The target is an acylphosphatase from Bacteroidota, a small enzyme that hydrolyses acyl phosphates. The site is a mostly helical surface where hydrophobic side chains lie between charged ones, and the binder is a 122-residue nanobody. All structures here, and every gain, loss or tie, are computed estimates rather than measurements.

Target sequence: MPIAFEITIKGKVQGVFYRASTRDKATELGISGWCMNLDNGDVLIHAEGERVDLNALLLWCKVGPPKAKVDQVLHRETELKNYSGFRIRRA

Starting nanobody: EVQLLESGGGEVQPGGSLRLSCAASGFTVSDGLMSWYRQAPGKQREWVSVIFRDGTTVYAESVKGRFTISRDNAKNTLYLQMSSLRAEDTAVYYCTSVLKAGGSERDKIQYWGQGTLVTVKP

Co-folded model of the target and the binder:
Amino acid sequence: MPIAFEITIKGKVQGVFYRASTRDKATELGISGWCMNLDNGDVLIHAEGERVDLNALLLWCKVGPPKAKVDQVLHRETELKNYSGFRIRRA
Amino acid sequence: EVQLLESGGGEVQPGGSLRLSCAASGFTVSDGLMSWYRQAPGKQREWVSVIFRDGTTVYAESVKGRFTISRDNAKNTLYLQMSSLRAEDTAVYYCTSVLKAGGSERDKIQYWGQGTLVTVKP
Repeated sequence: MPIAFEITIKGKVQGVFYRASTRDKATELGISGWCMNLDNGDVLIHAEGERVDLNALLLWCKVGPPKAKVDQVLHRETELKNYSGFRIRRA
Repeated sequence: EVQLLESGGGEVQPGGSLRLSCAASGFTVSDGLMSWYRQAPGKQREWVSVIFRDGTTVYAESVKGRFTISRDNAKNTLYLQMSSLRAEDTAVYYCTSVLKAGGSERDKIQYWGQGTLVTVKP
């Protein structure tokens, strides 16, 4: 049964292909939702899928793409919105 | 029938190396989300490394630079090359795979091997 995580990525995570790489990993994992840059420099992710797949995404988020410097990954369970596919959003 | 069989554990001196193997049957390793976990005595099981279906690898910070996850599709086998081993690496190491099962809300199953013991002597 799918669940939803809200994930916040702190660090040097904008301008380093973080959102595009997240979309690619989420798509591989069958995760739906979105990711976006926040004005404070964070990346925000809403991810929906099976718990085991969401845990794998969190593991990837701790490292990110090669140019990223990830300082912190925070997550909480949140409400399912039943998105189709995974996309990059603009604020 | 999905099966995962770990081997290659043993005793090793600090600074030494071991290669763990996980022979898979009942599926192709490149179709699975393949991981290594470990459990030290008296501790919770912890993630060590994952290789994604597209070949991307990720490591826990405690092993980054010392361990390498890989797979050999021809031998249908997952590997963990461990080097610069430390006493804190002593644990039972488990191979895992996440695969689609069909037909239900639970359409993915995580499979586990029995584990292989790695002991790093003082």

Numbering is sequential along each chain and follows no antibody scheme. At the start, the nanobody's CDR2 sets F52 against target K25, L29, A56 and W60, while its D54 forms a salt bridge with target K25. Framework W47 rests on target L59. Each mutant is made from, and compared with, the best design so far, called the incumbent.

Mutant K108V, in CDR3, has lower predicted affinity than the incumbent. The lysine forms a salt bridge with target D53 and hydrogen-bonds to the backbone of target L29. A valine side chain can do neither, which may be why this mutant has no reliable docked position.

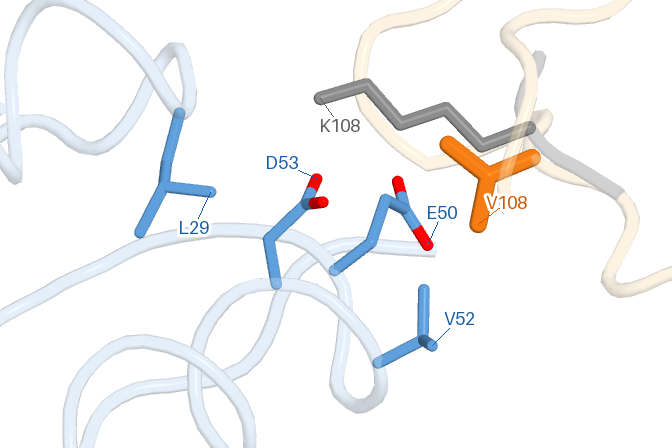
K108V near target L29, V52 and D53, with the old side chain gray, the new one orange and target residues blue. The close-ups each come from a single predicted structure, whose polar contacts are dashed; only those that persist from model to model count as bonds in the text.

With K108T, modelled binding drops. Threonine is polar but short and uncharged, so it probably cannot replace the lysine as a partner for target D53. Its own contacts are uncertain.

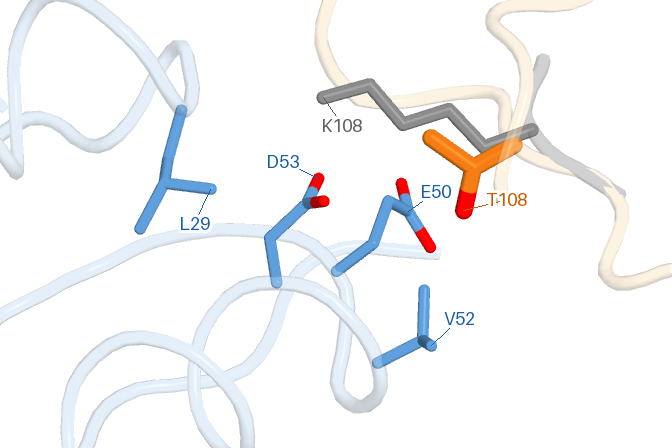
K108T beside target L29, V52 and D53.

The next mutant pairs T56S with E105D, and its predicted binding is on par with the incumbent's. In CDR2, serine keeps the hydroxyl and the hydrogen bond that threonine makes to target K25. Neither acid at CDR3 position 105 touches the target consistently. The swaps are not kept.

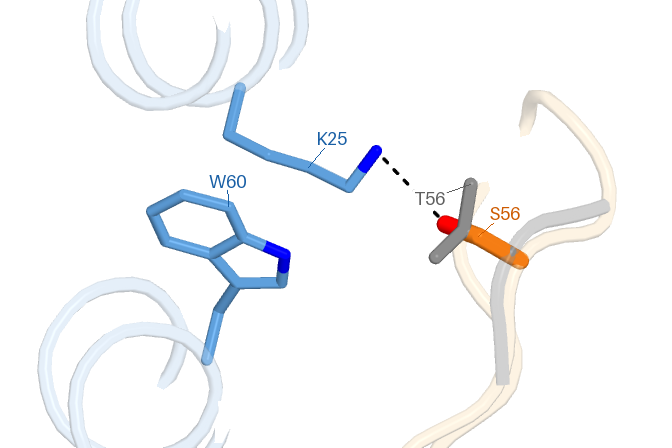
T56S with target K25 and W60.

The short version for F52L with V58A: likely worse binding. In the incumbent's CDR2, F52 covers the patch around target L29 and W60, and V58 meets target L59 and V63. The mutant cannot be placed with confidence. Both swaps remove hydrophobic bulk, and either could be responsible.

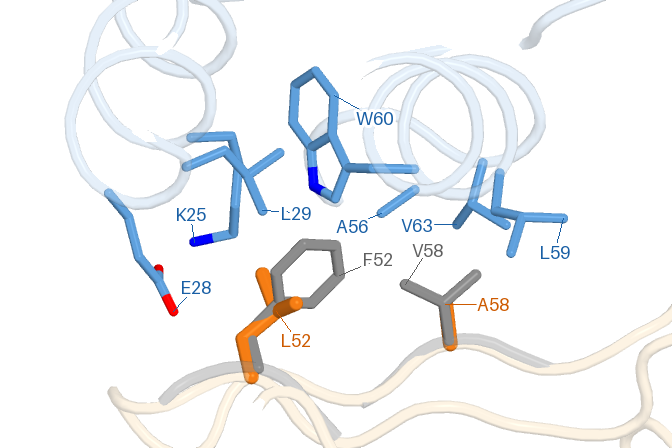
F52L and V58A among target K25, L29, L59, W60 and V63.

Mutant V98K with R106F, both in CDR3, has far higher predicted affinity and becomes the incumbent. Where V98 leaned on target V52, K98 forms a salt bridge with target D53, lies against target L29 and hydrogen-bonds to its backbone. R106 had no steady contact, whereas F106 reaches target T27, G85 and F86. The nanobody shifts, bringing its L33 onto target E28 and L29 and ending a close approach between its D54 and the like-charged E28. Neither swap can take the credit alone.

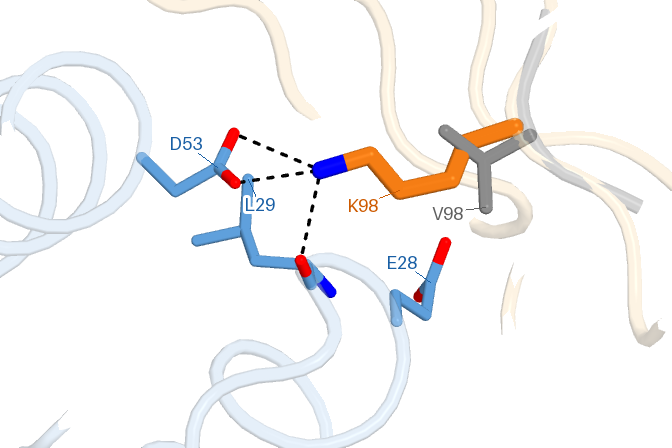
V98K with target E28, L29 and D53.

With L33I, in CDR1, modelled binding drops sharply. Isoleucine still touches target E28 and L29, as leucine does, though binder E61 loses contact with target L59. The contacts do not explain so large a loss; branching nearer the backbone may fit poorly here.

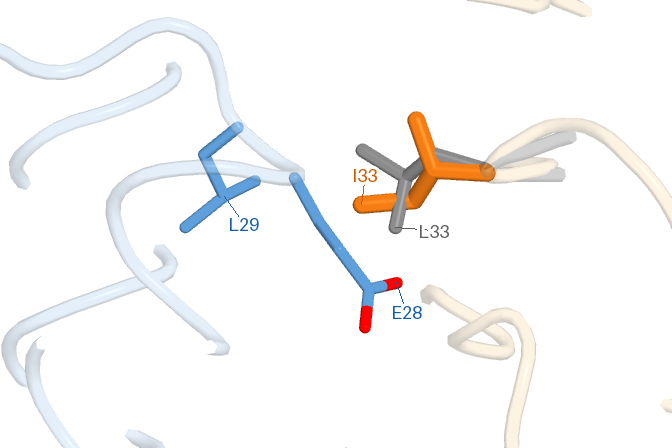
L33I against target E28 and L29.

For L33D, predicted binding is far weaker than the incumbent's. Aspartate makes no lasting contact, and the nanobody sits differently. A plausible reason is that it gives up leucine's hydrophobic cover of target L29 while bringing a negative charge toward target E28.

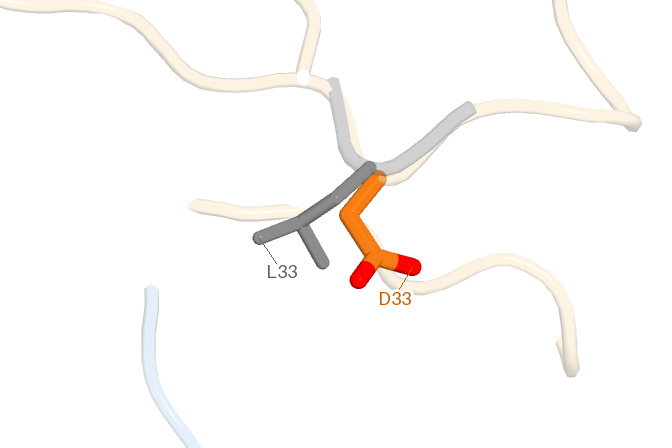
The L33D swap in close-up.

The short version for K108V on the current incumbent: likely better binding, and the swap is kept. Here K108 only lies against target E28, and valine settles on target G30 instead. The same swap was unfavorable in the starting design. Binder K98 now makes the bonds to target D53 and L29, which presumably frees position 108 for a small nonpolar side chain.

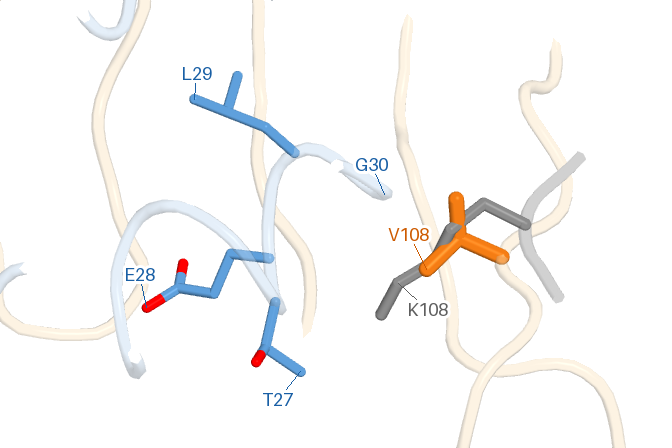
K108V alongside target T27, E28, L29 and G30.

Mutant V29L with T56V has predicted affinity similar to the incumbent's. CDR1 position 29 has no steady target contact with either side chain. In CDR2, T56 by now only grazes target K25 and W60, and valine rests against K25 with no evident net benefit. Neither swap carries forward.

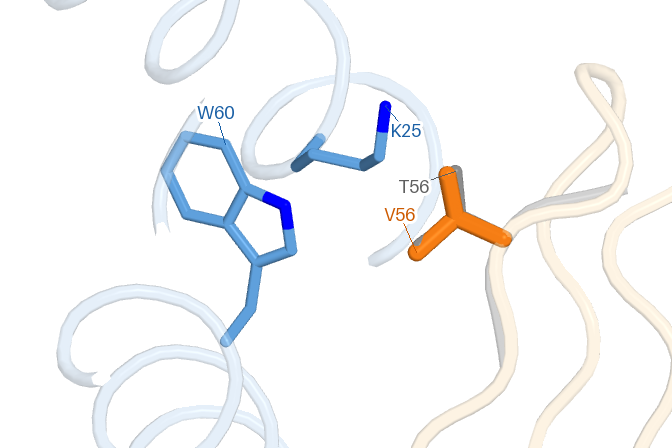
T56V with target K25 and W60.

With L33N and K98N together, modelled binding falls steeply, and no dependable complex emerges. The pair removes both the leucine that covers target E28 and L29 and the charge that pairs with target D53. Short, neutral, polar asparagine seems ill suited to either job, but the effects cannot be separated.

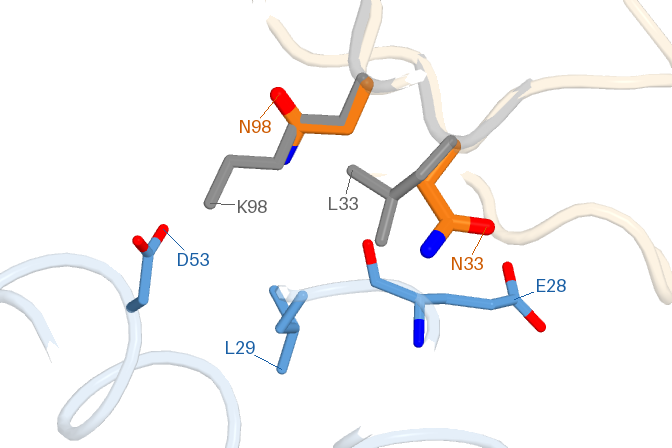
K98N and L33N near target E28, L29 and D53.

For F52M, predicted binding is far weaker than the incumbent's. The CDR2 phenylalanine lies across target K25, E28 and L29, while the methionine mutant has no clear placement. Hydrophobicity alone appears insufficient, and the flat, rigid ring may be what matters.

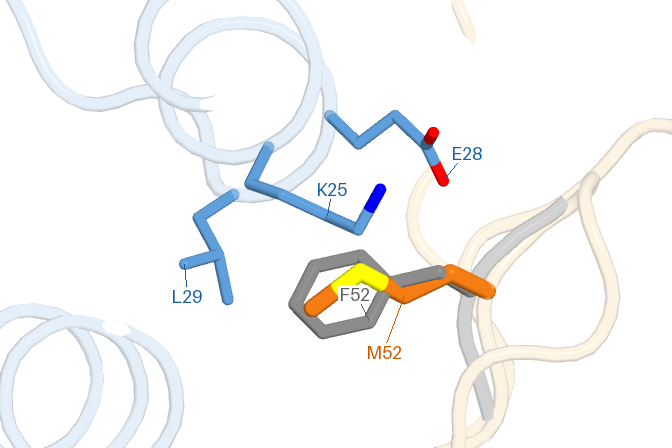
F52M beside target K25, E28 and L29.

The short version for Y59L: likely no change in binding. Tyrosine and leucine at this CDR2 position both just brush target L59, so there seems little contact to lose. The incumbent stays.

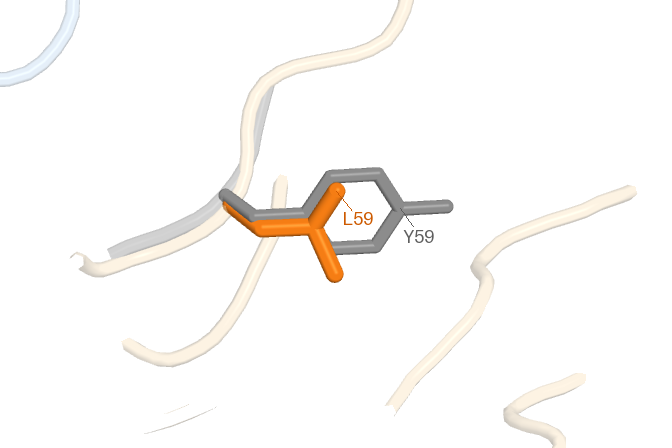
The Y59L swap in close-up.

Mutant Y59V with K98R has lower predicted affinity. Binder position 59 remains peripheral. Arginine keeps the salt bridge to target D53 and the hydrogen bond to the L29 backbone, but loses lysine's packing against L29, and binder V108 leaves target G30. The bulkier charged group may fit less snugly, though the valine could also contribute.

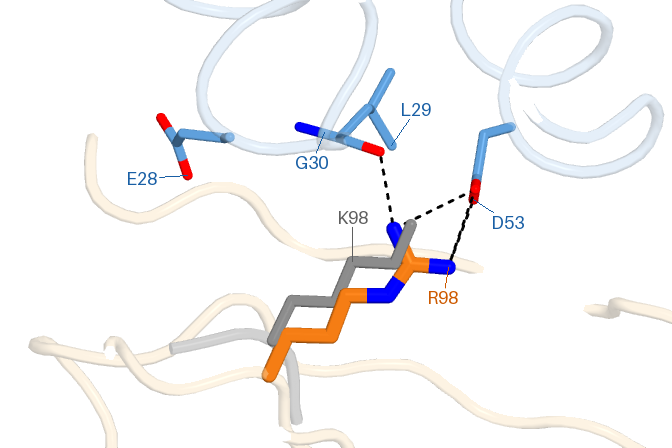
K98R with target E28, L29, G30 and D53.

With Y59R and G102P, modelled binding rises, and this mutant becomes the incumbent. Arginine skims target L59 much as tyrosine did, and CDR3 position 102 has no steady contact before or after, so the contacts leave the gain unexplained. Proline might stiffen the loop in a useful shape, but neither swap is tested alone.

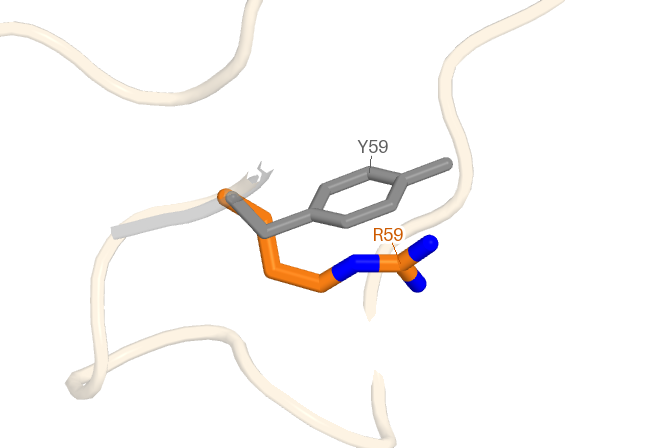
The Y59R swap in close-up.

For K98A, predicted binding is far weaker than the incumbent's. Alanine can supply neither the salt bridge to target D53 nor the side-chain hydrogen bond to the backbone of target L29, and the docking becomes uncertain. This single swap supports reading K98 as an anchor of the interface.

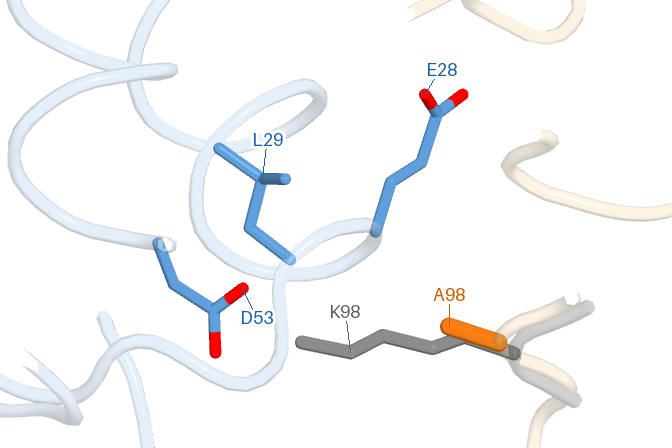
K98A near target E28, L29 and D53.

The short version for R53M with F106Q: likely no change in binding. In CDR2, methionine keeps arginine's packing and backbone hydrogen bond with target E28, suggesting that the charge is dispensable. In CDR3, F106 lies on target S84 and G85, while glutamine hydrogen-bonds to S84 and still touches G85, apparently a fair exchange. The swaps are not kept.

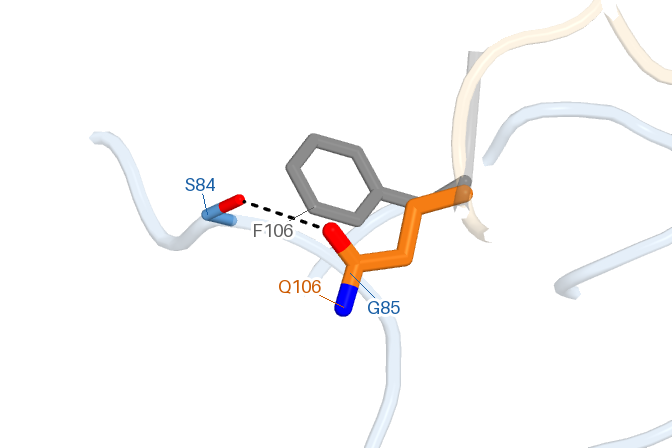
F106Q with target S84 and G85.

Mutant F52E has far lower predicted affinity than the incumbent. The ring it replaces contacts target K25, E28, L29 and W60, and no trustworthy arrangement is found without it. Glutamate could in principle pair with target K25, but burying an acid beside target L29 and E28 probably costs much more.

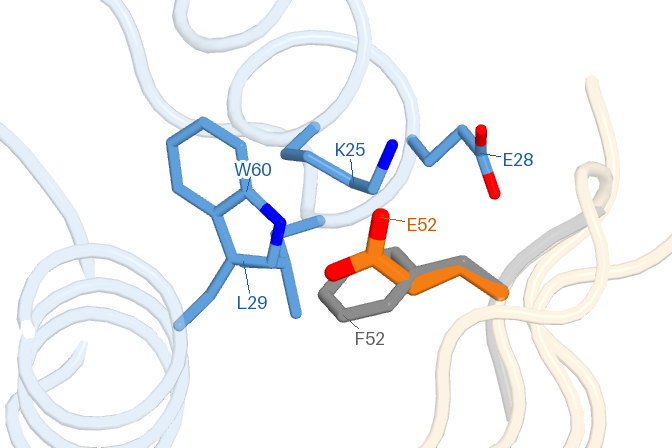
F52E among target K25, E28, L29 and W60.

With L33Y and R53H, modelled binding drops sharply. Both original residues press against target E28, and the leucine also meets target L29; the mutant's contacts cannot be assigned reliably. An oversized tyrosine would fit the intolerance already seen at binder position 33, although histidine may share the blame.

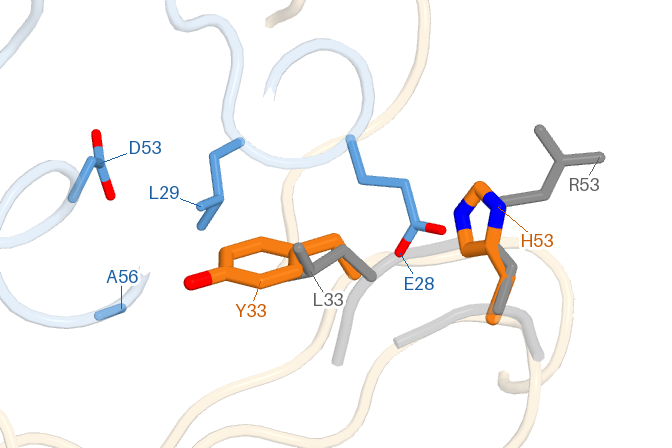
L33Y and R53H near target E28, L29, D53 and A56.

The best design overall is the incumbent formed by adding Y59R and G102P, which also carries V98K, R106F and K108V. Its predicted binding is far better than the starting nanobody's, and its interface is modelled with confidence.

Final nanobody: EVQLLESGGGEVQPGGSLRLSCAASGFTVSDGLMSWYRQAPGKQREWVSVIFRDGTTVRAESVKGRFTISRDNAKNTLYLQMSSLRAEDTAVYYCTSKLKAPGSEFDVIQYWGQGTLVTVKP

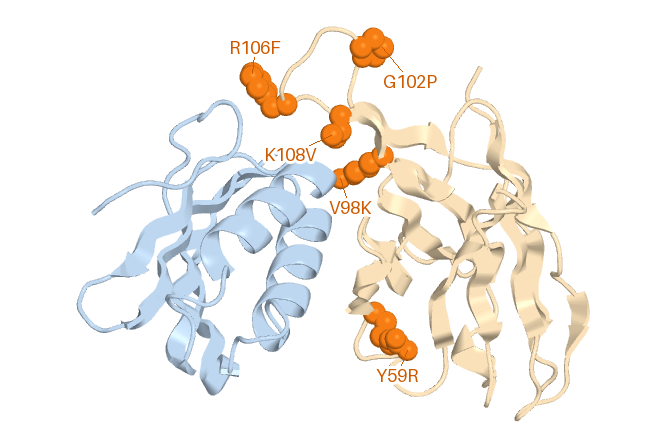
The final complex, with the target pale blue, the binder pale orange and side chains that differ from the start as orange spheres.

The predictions favor a binder that surrounds target L29 and complements the charges beside it. Binder positions 33, 52 and 98 appear to carry the interface. They call for leucine at 33 against target E28 and L29, a phenylalanine ring at 52 spanning target K25, L29 and W60, and lysine at 98 reaching target D53 and the L29 backbone. Around them, binder D54 pairs with target K25, while binder Y37, W47 and V58 cover the hydrophobic stretch from target V52 to W60, though none of these is changed in isolation.

At binder position 108, valine is favored once K98 serves target D53, and lysine before that. The binder's rim looks more forgiving: position 56 accepts small side chains, 53 accepts arginine or methionine, and 106 accepts phenylalanine or glutamine. R59 and P102 are favored as a pair. The changes to avoid are those that leave target D53 without a positive partner, remove the ring at binder position 52, or alter the shape or polarity of binder L33, even as modestly as isoleucine does.